Interface edits in an antibody Fv designed against an NlpC/P60 domain-containing protein

The starting design is an antibody Fv modelled against an NlpC/P60 domain-containing protein, where it sits across a helix, neighbouring strands and adjoining loops. All structures and binding outcomes described here are computed rather than measured.

Target sequence: MKNLEAVQEALTWLGTPYHHQGRVKGVGVDCGTLICEVYEKVGLMDHLDPRPYPPDWHMHQMGERYLEHIRGVCFEVDGPPEPGDIVLYKIGKCVSHGAIVVEWPTIIHSYIHLGVILQDGTKGSLARRIAGFFRMKRLKK

Starting design: VH: QVQLVQSGAEVKKPGASVKVSCKAFGYISTVELIHWVRQAPGQGLEWVGWIVPKYPVTKYAQKFQGRVTMTRDTSISTAYMELSRLRSDDTAVYYCARGNLLFDKMSQYVWGQGTMVTVSS VL: DIQMTQSPSSVSASVGDRVTIACRASQDISYYLNWYQQRPGKAPQLLIYAADKLQSGVPSRFSGSGSGTDFTLTINSLQPEDFATYYCQQHSYLHVTFGGGTKLEIK

In silico complex, binder last:
Amino acid sequence: MKNLEAVQEALTWLGTPYHHQGRVKGVGVDCGTLICEVYEKVGLMDHLDPRPYPPDWHMHQMGERYLEHIRGVCFEVDGPPEPGDIVLYKIGKCVSHGAIVVEWPTIIHSYIHLGVILQDGTKGSLARRIAGFFRMKRLKK
Amino acid sequence: QVQLVQSGAEVKKPGASVKVSCKAFGYISTVELIHWVRQAPGQGLEWVGWIVPKYPVTKYAQKFQGRVTMTRDTSISTAYMELSRLRSDDTAVYYCARGNLLFDKMSQYVWGQGTMVTVSS
Amino acid sequence: DIQMTQSPSSVSASVGDRVTIACRASQDISYYLNWYQQRPGKAPQLLIYAADKLQSGVPSRFSGSGSGTDFTLTINSLQPEDFATYYCQQHSYLHVTFGGGTKLEIK
């Protein structure tokens, strides 16, 4: 099943360092490029190269561009998220962080200073910041 | 708690392969993995790699790329490490150890008893 | 790969002594460092996790400290059963790396 293939692909990225705009397993990836690489690899998303994005993409605007693209390839889900879903978070003024659901509340994401790790997506710096759950349109219902 | 029981000692000739098993008793969650670690006589611990049995997903130390394969049989809760093209410096005790993938979770590693692999002509 | 440098490689000490063992990481690993005790012929046993948290069942004479790149294991009031080899282990980035070990010999 494609959603489980996405989770399996994401797990192969564990330990990749955080690098802004990085797209290379074992070398560097950010939270957005990880999602792009994983879902492209498994055929759920076409190649997306939003680079270069401005050096000041940071918290005020880049997240909204990212959310717009996610909405283009995903639909929002209202129920409990399933493996292979995307959770987005509002950090600061806009939606600026994303993660892949492994088995909710366990997520995998590239997090600044930590790189690609598994975490509880309801705790710590992510607590109370969930902006929505999303599922790839190319998955069957 | 969960026990890990490994297969028995092996004596091999250079050029052969060895497959060590590690059977887990008890529940293994989706966020748990099996490490393989070896220790040559009188030497320190050396990480060989890990497997996440559920999927599976593997990662190998660079030194062992191309010679090691880690697999599992989930129906009998067993992980395997196979090392090929053995040479005398592969003589070691090989341990499996269960760990946790959650970054914030402090978990007790559970170690198998070790499997002595001797490579001699 | 993250290199773990452990010192000293061996130490001789008497019962009742205080012993310290150092571990240095080649890059910042925050608090993601474990300490293990390995007695001859046995599998390693976890002593300290998260740099300074004592594992259940481990005597309080063991303590860990440090964060970032520099870490220390301390054994207060050394006992005869403490002769063993001690390893630090990092698990930042899941490319698990061990220190070279410190052999503690009781005089």
């Amino acid at each position: 099943m494609k959603n489980l293939e996405a989770v399996q692909e994401a797990l192969t990225w564990l330990g990749t360092p955080y690098h802004h705009q990085g797209r290379v397993k074992g070398v560097g990836v950010d939270c957005g490029t990880l999602i792009c690489e994983v879902y492209e690899k498994v055929g759920l998303m076409d190649h997306l190269d939003p680079r270069p994005y401005p050096p000041d993409w940071h918290m005020h605007q880049m997240g909204e561009r990212y959310l717009e693209h996610i909405r283009g390839v995903c639909f929002e889900v209202d129920g409990p998220p399933e493996p292979g879903d995307i959770v987005l978070y509002k950090i600061g003024k806009c939606v600026s962080h994303g993660a892949i659901v492994v088995e909710w509340p366990t997520i995998i994401h590239s997090y600044i200073h930590l790189g690609v790790i598994l975490q509880d997506g309801t705790k710590g710096s992510l607590a109370r910041r969930i902006a929505g759950f999303f599922r790839m349109k190319r998955l069957k219902k | 708690q969960v026990q890990l029981v490994q297969s028995g000692a092996e004596v091999k000739k250079p050029g052969a392969s060895v497959k060590v098993s590690c059977k887990a008793f008890g529940y293994i969650s989706t966020v748990e993995l099996i490490h393989w670690v070896r220790q040559a006589p009188g030497q320190g611990l050396e990480w060989v790699g890990w497997i996440v049995p559920k999927y599976p997903v593997t990662k190998y130390a660079q030194k062992f790329q191309g010679r090691v394969t880690m697999t599992r049989d989930t129906s009998i809760s067993t992980a395997y490490m196979e090392l090929s093209r053995l040479r005398s410096d592969d003589t070691a005790v090989y341990y499996c150890a269960r760990g946790n993938l959650l970054f914030d979770k402090m978990s007790q590693y559970v170690w198998g008893q070790g499997t002595m692999v001797t490579v001699s002509s | 790969d993250i290199q773990m440098t452990q010192s000293p490689s061996s130490v001789s000490a008497s019962v009742g002594d205080r012993v310290t063992i150092a571990c240095r990481a080649s890059q910042d690993i925050s608090y993601y460092l474990n300490w293990y005790q390995q007695r001859p012929g046995k599998a390693p046993q976890l002593l300290i996790y998260a740099a300074d948290k004592l594992q259940s069942g481990v005597p309080s004479r063991f303590s860990g400290s440090g964060s970032g790149t520099d870490f220390t294991l301390t054994i207060n009031s050394l006992q005869p059963e403490d002769f063993a080899t001690y390893y630090c282990q990092q698990h930042s980035y899941l490319h698990v790396t061990f220190g070279g070990g410190t052999k503690l010999e009781i005089k």

Numbering is sequential along each chain, and residues labelled heavy or light belong to the binder. In CDR-H2, heavy Tyr55, Pro56 and Val57 meet the target helix between Val7 and Thr12. In CDR-H3, heavy Leu101, Leu102 and Phe103 gather around the strand bearing target Leu118. Heavy Thr30 hydrogen-bonds to target Glu103, while light Tyr93 and Leu94, in CDR-L3, rest on the target's Leu14–Gly15 loop. Each trial edits the working design, meaning the best so far, and is judged against it.

1. Three heavy edits are made together: Tyr55 to Gly, Phe103 to Trp and Asp104 to Gly. The tyrosine covers target Val7, Gln8 and Leu11, the phenylalanine touches target Leu114 and Ile117 and pairs backbones with Leu118, and the aspartate has no steady partner. The predicted effect on binding is strongly unfavorable. No reliable pose emerges, though two new glycines plausibly loosen the loops while one also uncovers the helix.

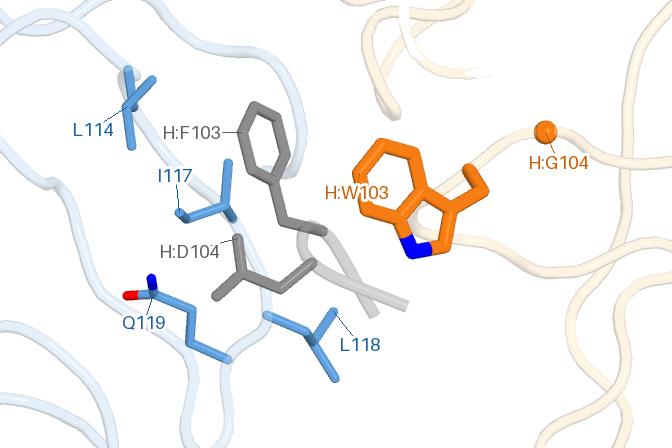
Heavy Phe103 to Trp and Asp104 to Gly are overlaid on the earlier pose, with old side chains gray, new ones orange, and target Leu114, Ile117, Leu118 and Gln119 blue. Throughout, dashed lines are the polar contacts of just the one model drawn; the text follows the consensus of the predictions, so the two can differ.

2. Heavy Tyr55 to Val shortens the side chain on the helix, and heavy Leu101 to Val shortens one touching target Leu14 and Leu118. The pair greatly weakens predicted binding. The variant cannot be placed with confidence. Valine may be too short to replace a ring spanning a helical turn, but the edits are not separated.

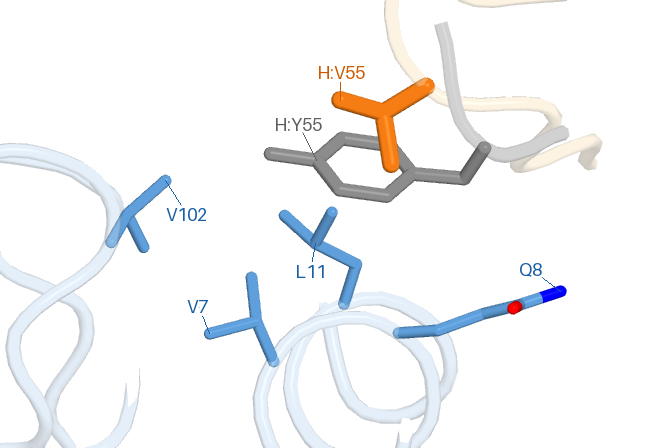
Heavy Tyr55 to Val is overlaid on the earlier pose beside target Val7, Gln8 and Leu11.

3. This trial combines heavy Val31 to Ile, heavy Phe103 to Val and light Ser30 to Tyr. The original valine grazes target Thr106 and Leu118, the phenylalanine lies against target Leu114 and Ile117, and the serine makes no lasting contact. Per the model, the combination probably impairs recognition of the target. The pose is uncertain, so reduced packing against the strand is only a possible cause.

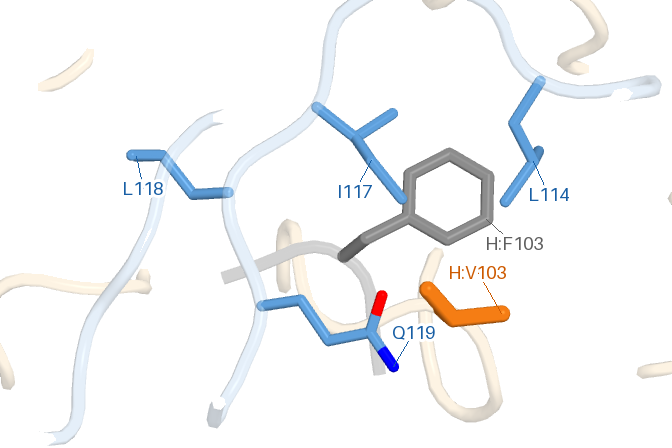
Heavy Phe103 to Val is shown with target Leu114, Ile117 and Leu118.

4. Heavy Trp50 to Pro, heavy Leu101 to Ile and light Tyr93 to Arg replace residues that respectively brush target Leu14, contact Leu14 and Leu118, and cover Gly15. Predicted affinity sinks far below that of the working design. No dependable pose results. Proline may distort the strand supporting CDR-H2, and arginine may suit this uncharged patch poorly.

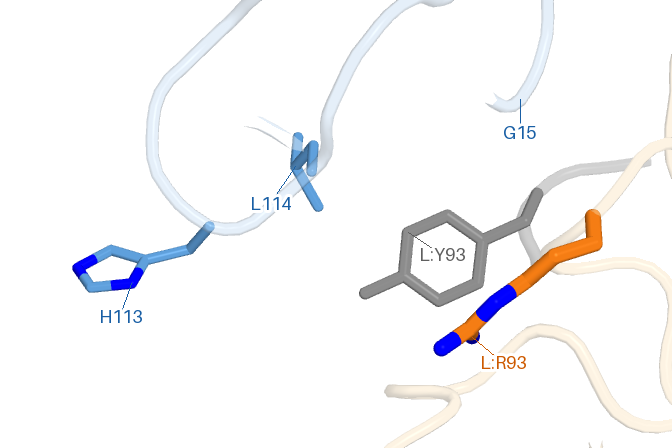
Light Tyr93 to Arg is overlaid on the earlier pose near target Gly15, His113 and Leu114.

5. Heavy Tyr55 to Arg and light Tyr93 to Trp exchange the rings lying on the target helix and on target Gly15. The pair counts as a major setback for predicted binding. The model settles on no clear pose. A charge beside target Val7 and Leu11, or a bulkier ring against the loop, could be responsible.

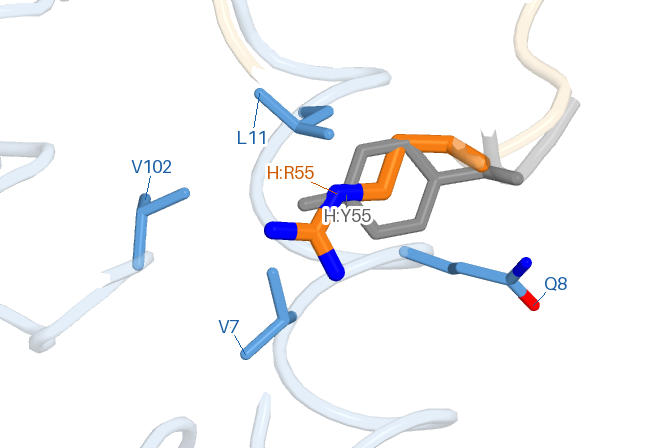
Heavy Tyr55 to Arg is shown with target Val7, Gln8 and Leu11.

6. Heavy Thr30 to Ser, heavy Phe103 to Ile and light Ser30 to Tyr alter, respectively, the partner of target Glu103, the ring on target Leu114 and Ile117, and an unengaged position. The outcome is a large predicted gain in binding, and all three edits enter the working design. Heavy Ser30 keeps its hydrogen bond, heavy Ile103 retains target Ile117 and the backbone pairing, and light Tyr30 takes up target Leu114. Among other changes, heavy Lys59 and light Tyr93 gain hydrogen bonds to the target backbone at Thr12 and Leu118. Giving target Leu114 and Ile117 separate partners may bury them better, although no edit is isolated.

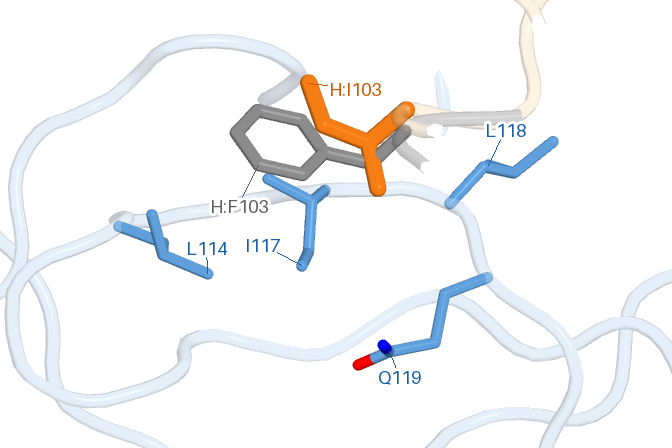
Heavy Phe103 to Ile is shown with target Leu114, Ile117 and Leu118.

7. Heavy Leu101 to His accompanies light Tyr93 to Lys. The leucine touches target Leu118, while the tyrosine covers target Leu14, Gly15 and Ile117 and hydrogen-bonds to the Leu118 backbone. The computed effect on binding is strongly unfavorable. Heavy His101 reaches target Leu118 and Gln119, but light Lys93 finds no stable partner, and the shifted pose loses bonds to target Glu103 and Gln8. Lysine probably cannot reproduce tyrosine's combination of flat packing surface and well-placed hydroxyl.

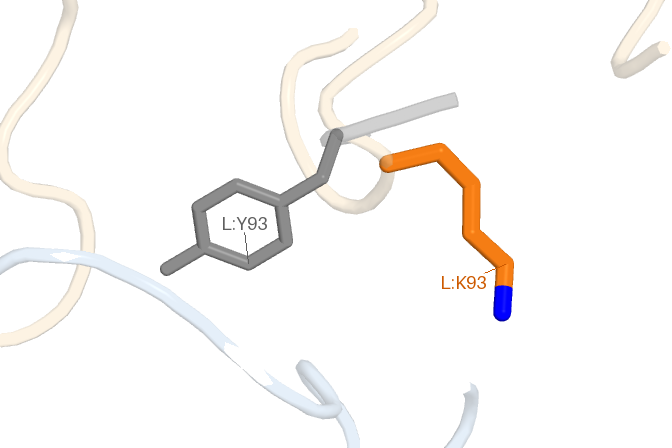
Light Tyr93 to Lys is shown with the old binder overlaid on the new pose and no target residue close enough to draw.

8. Heavy Leu101 to Ile and light Tyr30 to Val change side chains resting on target Leu118 and Leu114, respectively. Predicted affinity falls below that of the working design. Heavy Ile101 keeps its contact, but light Val30 only grazes target His113, and heavy Tyr55 slips off target Val7 and Gln8. Valine seems to lack the reach needed for target Leu114.

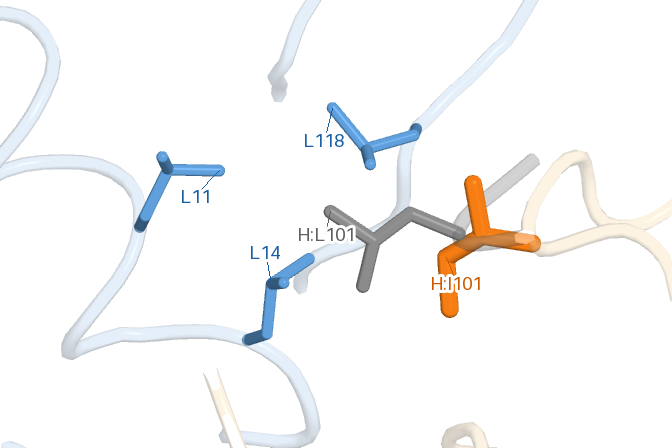
Heavy Leu101 to Ile is shown with target Leu11, Leu14 and Leu118.

9. Heavy Trp50 to Leu, heavy Tyr55 to Lys and light Tyr30 to Phe replace rings that respectively skim target Leu14, cover the helix and contact target Leu114. Together they sharply weaken predicted binding. No trustworthy pose is available, but the result is consistent with a preference for a broad, uncharged side chain on the helix.

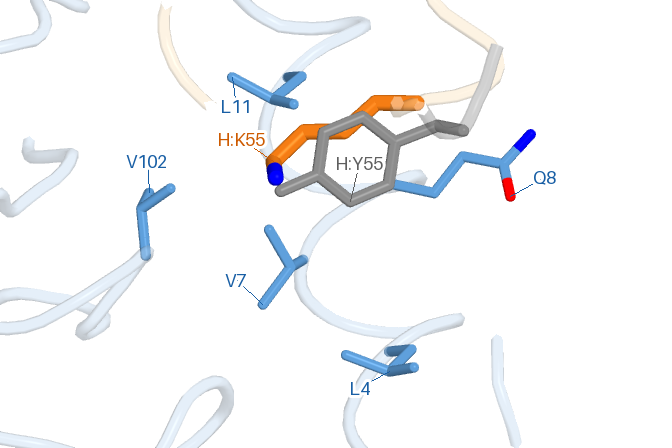
Heavy Tyr55 to Lys is overlaid on the earlier pose beside target Val7, Gln8 and Leu11.

10. The edits are heavy Ser30 to Asn, heavy Val57 to Ser and light Tyr93 to Trp. The original serine bonds to target Glu103, the valine touches target Gln8, Leu11 and Thr12, and the tyrosine bridges loop and strand. Per the model, recognition of the target is probably severely impaired. The new contacts are unresolved. Tryptophan lacks the hydroxyl that likely bonds to target Leu118, and serine offers the helix less nonpolar surface, so either may contribute.

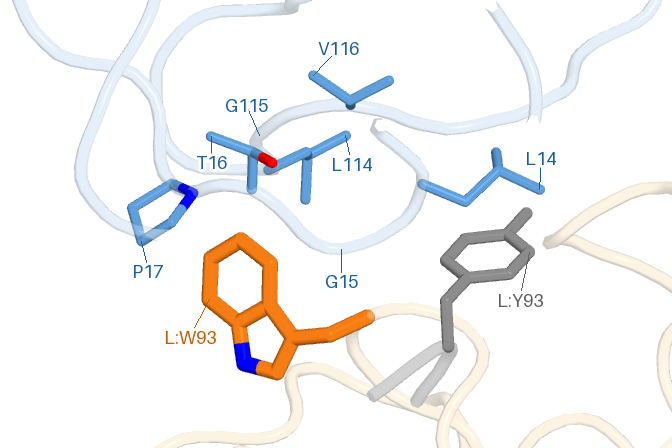
Light Tyr93 to Trp is shown with target Leu14, Gly15, Pro17 and Leu114.

11. Heavy Ser30 to Phe, heavy Tyr55 to Ala and light Tyr30 to Asn change partners of target Glu103, the helix and target Leu114, respectively. This set counts as a setback for predicted binding. Heavy Ala55 retains only target Leu11 and light Asn30 disengages, but heavy Phe30 settles on target Leu4, Val7 and Gln8. The new ring may partly substitute for the one removed from the helix.

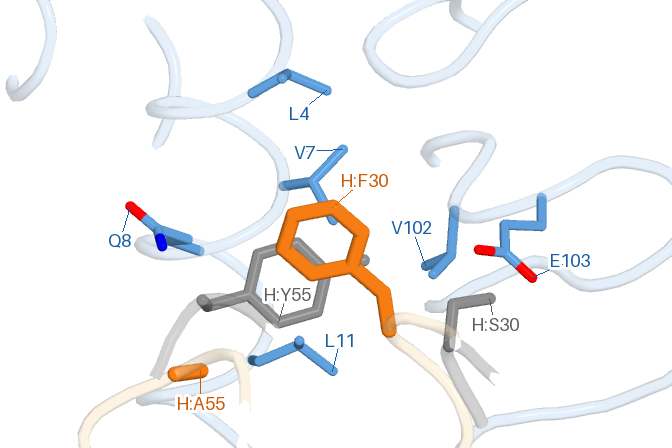
Heavy Ser30 to Phe and Tyr55 to Ala are shown with target Leu4, Val7, Gln8, Leu11 and Glu103.

12. Heavy Leu102 to Pro, heavy Ile103 to Val and light Leu94 to Tyr come together. The heavy residues line target Ile117, Leu118 and Gln119, and the light leucine touches target Gly15. The outcome is a large predicted loss of binding. In a shifted pose, heavy Pro102 scarcely reaches target Leu118 and heavy Val103 loses steady contact, although light Tyr94 covers target Leu14, Gly15 and Ile117 and bonds to the Leu118 backbone. Proline's constrained geometry may pull CDR-H3 away from its backbone pairing.

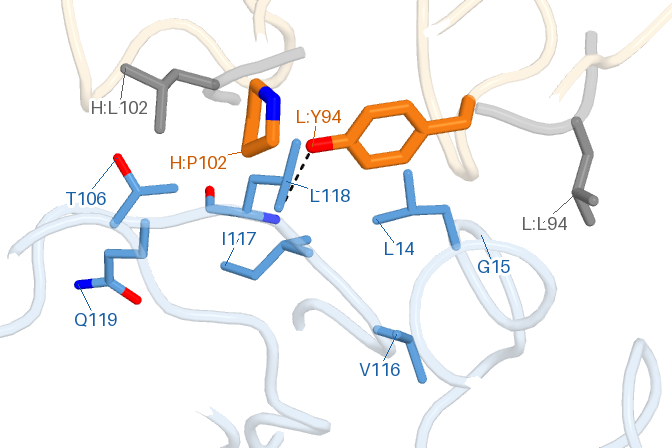
Light Leu94 to Tyr and heavy Leu102 to Pro are shown with target Leu14, Gly15, Ile117 and Leu118.

13. Heavy Pro56 to Glu, heavy Leu101 to Ile and light Tyr30 to Ala affect a backbone hydrogen bond to target Gln8 and packing against target Leu118 and Leu114, respectively. The predicted effect on binding is strongly unfavorable. The pose moves, and of the three new residues only heavy Ile101 keeps its contact. Proline may have held CDR-H2 in shape, and alanine is probably too short to reach target Leu114.

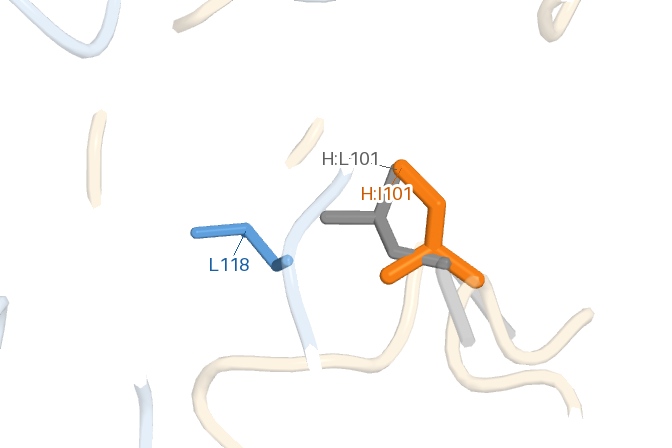
Heavy Leu101 to Ile is shown beside target Leu118, with the old binder overlaid on the new pose.

14. Light Tyr32 to Phe and light Leu94 to Tyr alter residues touching target Leu114 and Gly15, respectively. The pair improves predicted binding and is carried forward. Light Phe32 still meets target Leu114, suggesting that the hydroxyl is dispensable there. Light Tyr94 covers target Leu14, Gly15 and Ile117 and bonds to the Leu118 backbone, while light Tyr93 trades target Leu14 and Ile117 for Pro17. Adjacent tyrosines may cover the loop well enough to offset the lost bond between heavy Lys59 and target Thr12.

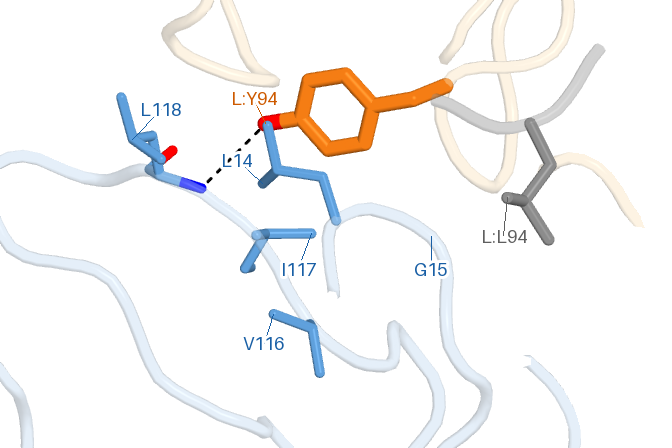
Light Leu94 to Tyr is shown near target Leu14, Gly15, Ile117 and Leu118, with the old binder overlaid on the new pose.

15. Heavy Val57 to Tyr, heavy Ile103 to Met and light Phe32 to Val replace side chains against target Leu11, Ile117 and Leu114, respectively. Per the model, these edits probably impair recognition of the target. Heavy Tyr57 touches target Thr12 and bonds to its backbone, while the other two residues preserve their predecessors' contacts. The contacts do not readily explain the decline.

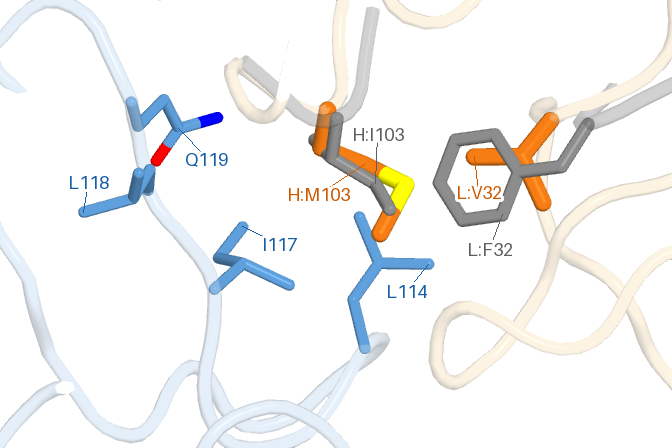
Heavy Ile103 to Met and light Phe32 to Val are shown with target Leu114, Ile117 and Leu118.

16. The heavy chain receives Val31 to Ile, Glu32 to Tyr and Leu101 to Val. Beforehand, the valine touches target Thr106, the glutamate has no steady partner, and the leucine meets target Leu14 and Leu118. Predicted affinity rises above that of the working design, and the edits are kept. Heavy Ile31 bonds through its backbone to target Glu103, heavy Tyr32 stays unengaged, and heavy Val101 retains target Leu118. The smaller valine may let heavy Trp50 form its new contact with target Leu14, but no single edit can be credited.

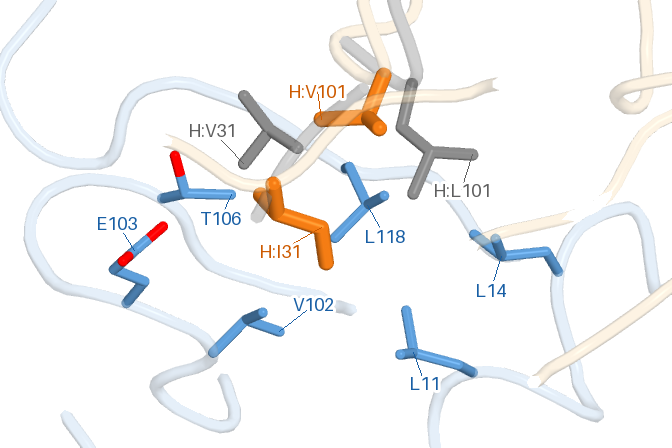
Heavy Leu101 to Val and Val31 to Ile are shown with target Leu14, Glu103, Thr106 and Leu118.

The design from trial 16 is the best overall, with a confidently modelled interface and predicted binding far better than at the start. It carries heavy Ser30, Ile31, Tyr32, Val101 and Ile103, together with light Tyr30, Phe32 and Tyr94.

Final design: VH: QVQLVQSGAEVKKPGASVKVSCKAFGYISSIYLIHWVRQAPGQGLEWVGWIVPKYPVTKYAQKFQGRVTMTRDTSISTAYMELSRLRSDDTAVYYCARGNVLIDKMSQYVWGQGTMVTVSS VL: DIQMTQSPSSVSASVGDRVTIACRASQDIYYFLNWYQQRPGKAPQLLIYAADKLQSGVPSRFSGSGSGTDFTLTINSLQPEDFATYYCQQHSYYHVTFGGGTKLEIK

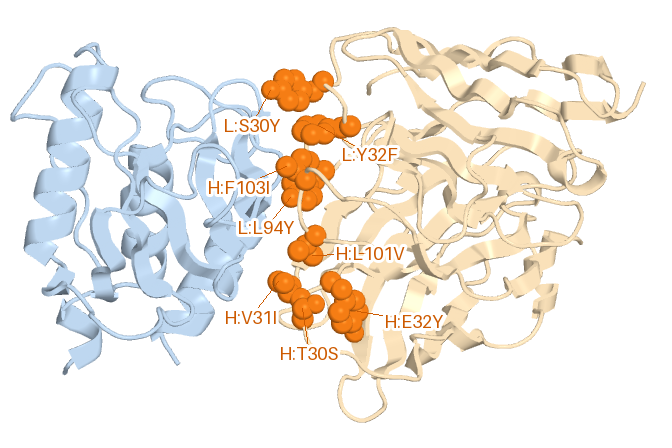
The final complex is shown with the target pale blue, the binder pale orange and side chains that differ from the start as orange spheres.

Several retained edits also appear in variants with weaker predicted binding, so a combination's result is no verdict on each member. With that caution, the predictions favor nonpolar coverage of this site, anchored by hydrogen bonds to the backbone of target Leu118. Along that strand, they favor aliphatic residues at heavy 101 to 103, with heavy Ile103 pairing backbones. Light Tyr94 supplies the second bond and, with light Tyr93 and heavy Trp50, covers the target loop from Leu14 to Pro17. Aromatic rings at light 30 and 32 suit target Leu114. Heavy Tyr55, Pro56 and Val57 suit the helix, while target Glu103 takes a hydrogen bond from CDR-H1 and a salt bridge from heavy Lys54.

The predictions disfavor combinations that replace heavy Tyr55 or light Tyr93, shrink light Tyr30, bring charge onto the nonpolar patches, or introduce proline at heavy 50 or 102.